# A nanobody against an Alicyclobacillus FMN-binding flavin reductase domain protein

Target sequence: MTEVDAQAFRRTCGLFTTGVTVVTTVVDGHVHGMTANSFTSVSLEPPLVLVCFDVRSKMAQLLPLSKAFTINVLAHDQEPVSRHFAGSAGGWNGTFIPFGSSVRLDDCLAALSCEVYAQYPAGDHVIVLGRVNDIYQRDEAGVPLVFWRGRYTSLVDDASARTCLG

Starting nanobody (both chains are numbered sequentially): QVKLQESGGGLVQPGGSLRLSCASSVPVSKFFLVGWYRQAPGKQRELVAGILFLGVTIYADSVKGRFTISRDDAKNTVFLQMNSLTTEDTAVYYCNAQLAYTPRGPDYWGQGTQVTVSS

The effect of each mutation was inferred from a prediction of the complex, so structures and outcomes alike were computed, not measured.

## CDR2 and the target's helical surface

The first candidate carried L52->M in CDR2 and was predicted to bind about as strongly as the starting design. Leucine had rested against target Q61, in a helix, whereas methionine reached target V55, in a loop. Elsewhere, binder F32 and I58 gained contacts while CDR3 lost some, so the gains and losses may have cancelled. The starting design remained the current lead.

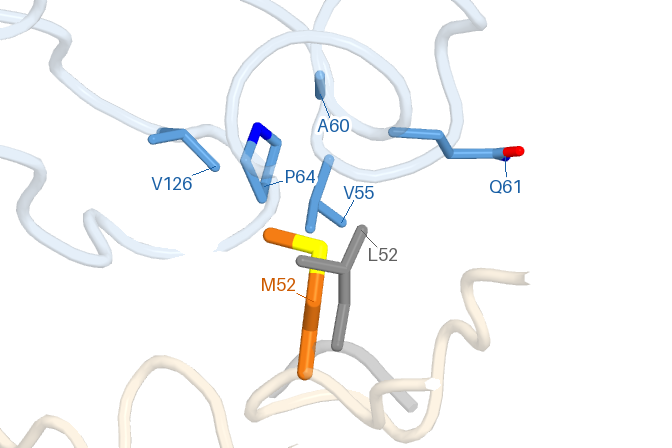
L52->M near target V55, A60, Q61, P64 and V126, with the old side chain in gray, the new one in orange and target residues in blue. Dashes in these pictures mark polar contacts in a single prediction; only those that persist from model to model count as bonds in the text.

Under I58->F, also in CDR2, the predicted affinity rose sharply. Both side chains lay against target Q61, but a flat aromatic ring may cover a glutamine better than a branched aliphatic group does. Binder Q98 also gained a hydrogen bond to target Q119, while binder P103 lost touch with target A118. This candidate became the current lead.

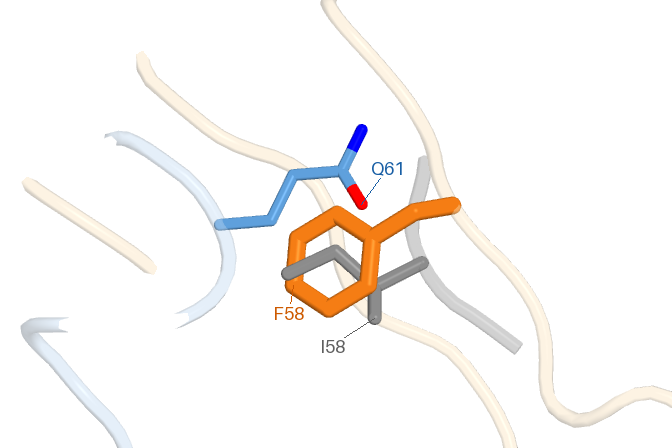
I58->F beside target Q61.

Relative to the current lead, L52->E with F53->L made the modelled interaction far weaker. In the lead, binder L52 touched target V55, and binder F53 sat on the nonpolar patch formed by target V55, P121 and V126. The candidate could not be placed reliably on the target. Burying a charge or losing the ring could each have been costly, but the two effects could not be separated, and neither mutation was kept.

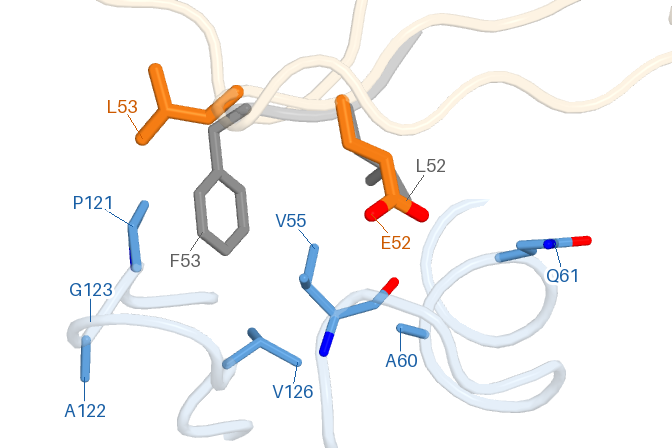
L52->E and F53->L, laid onto the earlier design's pose, near target V55, A60, Q61, P121 and V126.

## CDR3 and CDR2 around the target's strands and loops

What Y101->G in CDR3 did to predicted binding was improve it. Tyrosine had lain against target Y120 and P121 and hydrogen-bonded to the P121 backbone. Glycine gave up all of this and retained only the backbone-to-backbone hydrogen bond with target Q119. The contacts did not explain the gain, although a more flexible backbone may have settled more easily against the target strand. G101 joined F58 in the current lead.

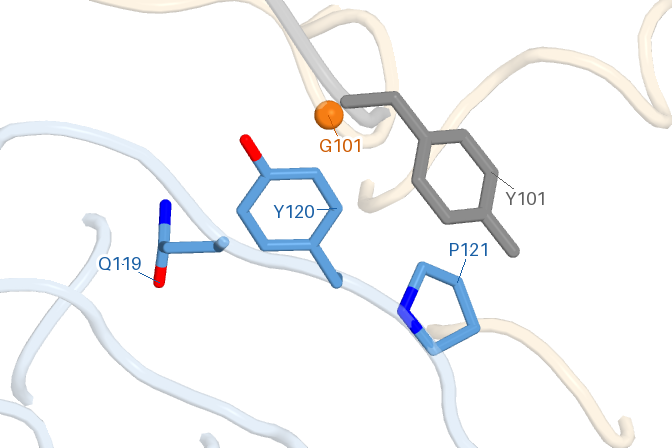
Y101->G beside target Q119, Y120 and P121.

All told, the next candidate, L54->D in CDR2, was expected to bind more weakly. Leucine had leaned on target D124, in a loop, while aspartate lay against target V55 instead. Its binder neighbors L52 and V56 both lost their contacts with V55, suggesting that the substitution disturbed the seating of CDR2. The lead kept L54.

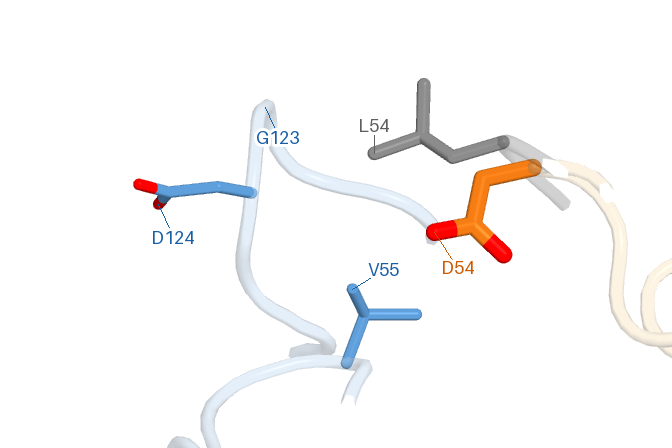
L54->D near target V55, G123 and D124.

With Q98->L in CDR3, the nanobody was predicted to bind less strongly than the current lead. Glutamine had bridged two parts of the target, hydrogen-bonding to the backbone of P64 in the helix and to Q119 in a strand. Leucine could form neither bond and only grazed Q119, and binder F32 lost its contact with target P64. These losses plausibly contributed to the decline, and the mutation was dropped.

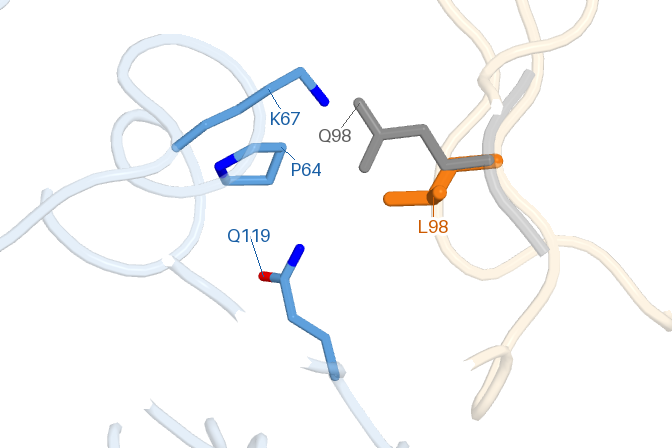
Q98->L among target P64, K67 and Q119.

Under Q98->F, the computed affinity fell steeply. The ring rested on target P64, but both of glutamine's hydrogen bonds were gone. A bulky, rigid group seemed to suit this partly polar spot even less than leucine had, and Q98 stayed.

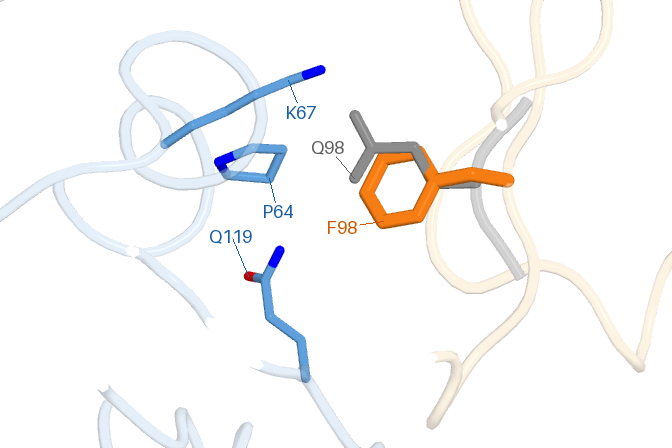
Q98->F among target P64, K67 and Q119.

Against the current lead, F53->W with F58->W in CDR2 made the predicted interaction much weaker. The two phenylalanines had covered the target's V55, P121 and V126 patch and its Q61, respectively. With tryptophans, no dependable binding arrangement emerged. One or both sites may have lacked room for a larger ring, and the pair was discarded.

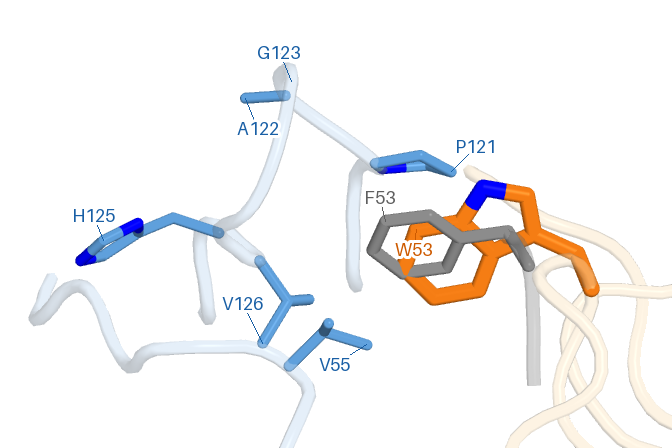
F53->W near target V55, P121, G123, H125 and V126.

The effect of L54->T on modelled binding was a large reduction. Like aspartate, threonine traded target D124 for V55. Binder L52 again came away from target V55, and binder V56 lost both V55 and target R56. Since threonine is neutral, charge repulsion from D124 could not be the shared cause, and the loss of leucine's longer nonpolar side chain was a likelier one. The lead was unchanged.

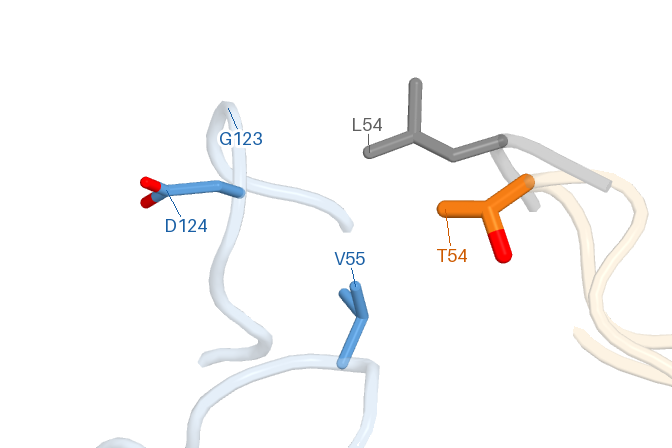
L54->T near target V55, G123 and D124.

Overall, the candidate combining L52->M and Q98->I was expected to bind about as well as the current lead. Methionine kept leucine's contact with target V55 but lost one with A60, and binder F32 picked up target Y120. Isoleucine made neither of glutamine's hydrogen bonds and only brushed target P64 and K67. Those bonds were therefore not indispensable, though it was unclear whether isoleucine was tolerated in itself or methionine compensated for it. The candidate was not adopted.

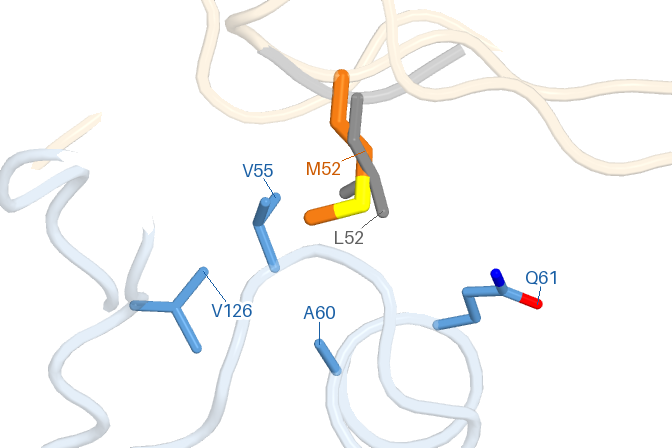
L52->M near target V55, A60, Q61 and V126.

The L54->N candidate was predicted to bind less strongly than the current lead. Asparagine also lay against target V55 instead of D124, with binder L52 losing V55 and binder V56 losing both V55 and R56. Every shorter, polar replacement had thus cost the neighbors their contacts, suggesting that leucine helped hold CDR2 in place. L54 was retained.

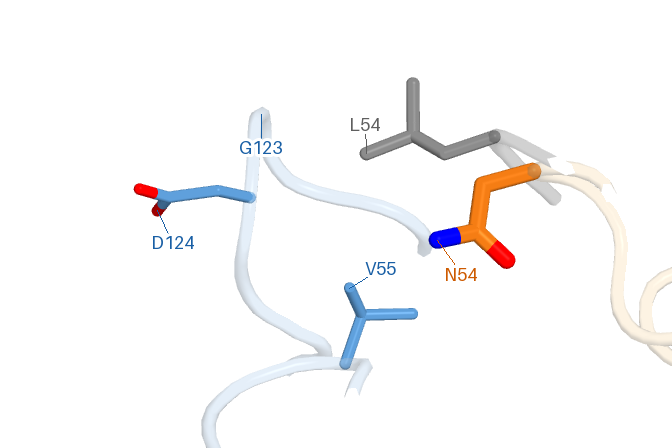
L54->N near target V55, G123 and D124.

## The CDR1 contact and the edges of the interface

Under F32->W in CDR1 together with D107->N in CDR3, the predicted affinity dropped sharply. Binder F32 had been wedged among target P64, Q119, P121 and V126, and binder D107 had formed a salt bridge with target K67. The candidate's position on the target was too uncertain to assign contacts. Crowding by tryptophan, loss of the charge pair, or both could have been responsible, and neither mutation went forward.

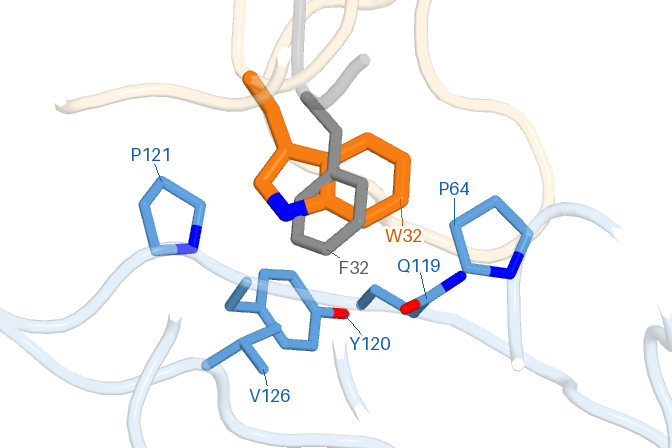
F32->W among target P64, Q119, Y120, P121 and V126.

Relative to the current lead, T57->H in CDR2 made the modelled interaction neither stronger nor weaker. Neither threonine nor histidine touched the target consistently, which fitted the lack of effect. The lead kept T57.

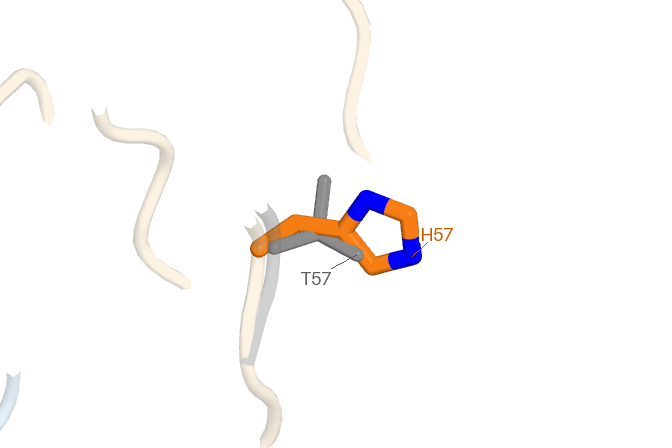
T57->H, with no target residue close enough to be drawn.

What P103->G in CDR3 did to predicted binding was reduce it. Proline had sat against the ring of target Y117, whereas glycine made only glancing contact with Y117 and A118. The mutation probably removed both a useful nonpolar surface and a restraint on the loop, and it was not kept.

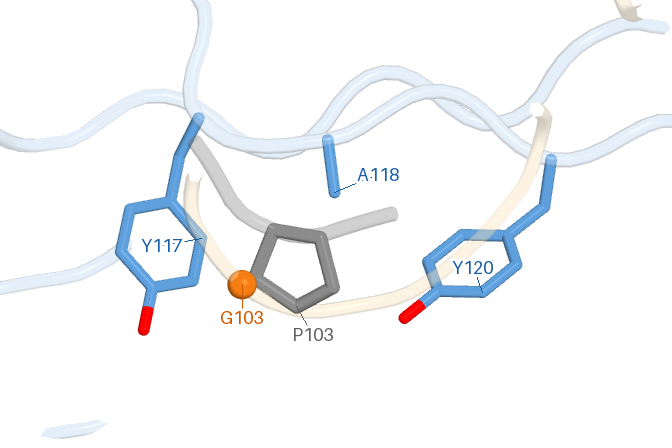
P103->G near target Y117, A118 and Y120.

Taken together, L52->M in CDR2 and A100->I in CDR3 were predicted to make the nanobody bind more strongly. Alanine had touched only target P121, while the larger isoleucine spanned Y120 and P121, covering more of the strand's nonpolar surface. Methionine again held target V55 and gave up A60, and binder F32 gained target Y120, as in the earlier candidates with M52. The earlier neutral result for L52->M pointed toward isoleucine as the source of the gain, but A100->I was never tried alone. Both mutations entered the current lead.

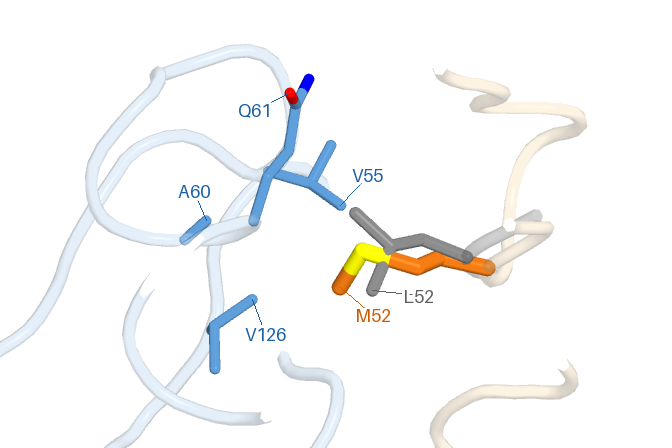
L52->M beside target V55, A60, Q61 and V126.

With P103->Y and R104->I in CDR3, the nanobody was expected to bind far less strongly than the current lead. Tyrosine still lay against target Y117, as proline had. Arginine, despite sitting near the like charge of target R131, had formed a salt bridge with target E115 and held Y117 through both packing and a backbone hydrogen bond. Isoleucine made no lasting contact. Losing these interactions was a plausible cause, though the loss of proline's rigidity may also have mattered. The pair was rejected.

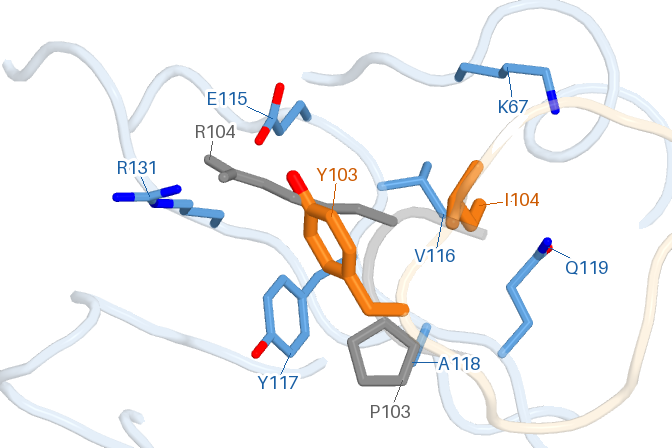
P103->Y and R104->I near target E115, Y117, A118 and R131.

## The assembled interface

The best design carried L52->M, I58->F, A100->I and Y101->G. It was predicted to bind far more strongly than the starting nanobody, with a confidently modelled interface.

Final sequence: QVKLQESGGGLVQPGGSLRLSCASSVPVSKFFLVGWYRQAPGKQRELVAGIMFLGVTFYADSVKGRFTISRDDAKNTVFLQMNSLTTEDTAVYYCNAQLIGTPRGPDYWGQGTQVTVSS

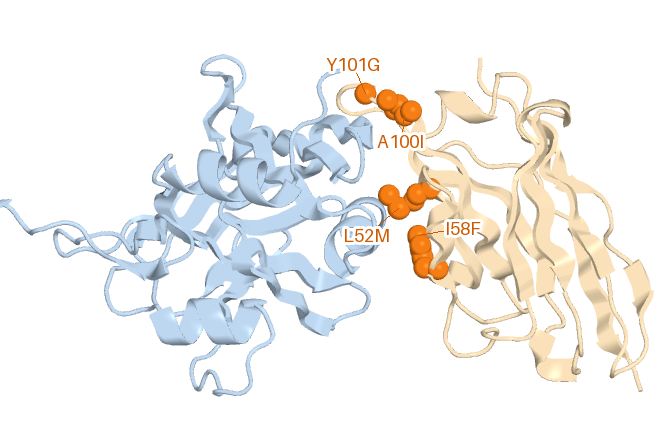
The final complex, with the target in pale blue, the nanobody in pale orange and the side chains that differ from the start as orange spheres.

## What the target wanted

The predictions favored a nonpolar core built on three binder phenylalanines: F32 among target P64, Q119, Y120, P121 and V126, F53 on target V55, P121 and V126, and F58 on target Q61. Of these, only F58 was tested by a single mutation, and it gave the largest gain. Around this core, they favored leucine at binder position 54 and leucine or methionine at 52, with binder V56 against target V55 and R56.

Along the target's strands, the predictions favored a CDR3 with isoleucine at 100 (alongside M52), glycine at 101 with its backbone bonded to target Q119, and proline at 103 against target Y117. The polar contacts they favored keeping were binder Q98 with target P64 and Q119, binder R104 with target E115, and binder D107 with target K67. Isoleucine at 98 was tolerated in combination with M52, and the two salt bridges were only ever removed together with another mutation.

The predictions argued against short polar residues at 54, leucine or phenylalanine at 98, and glycine at 103. They also disfavored every double mutant that put tryptophan in place of a core phenylalanine, as well as L52->E with F53->L and P103->Y with R104->I.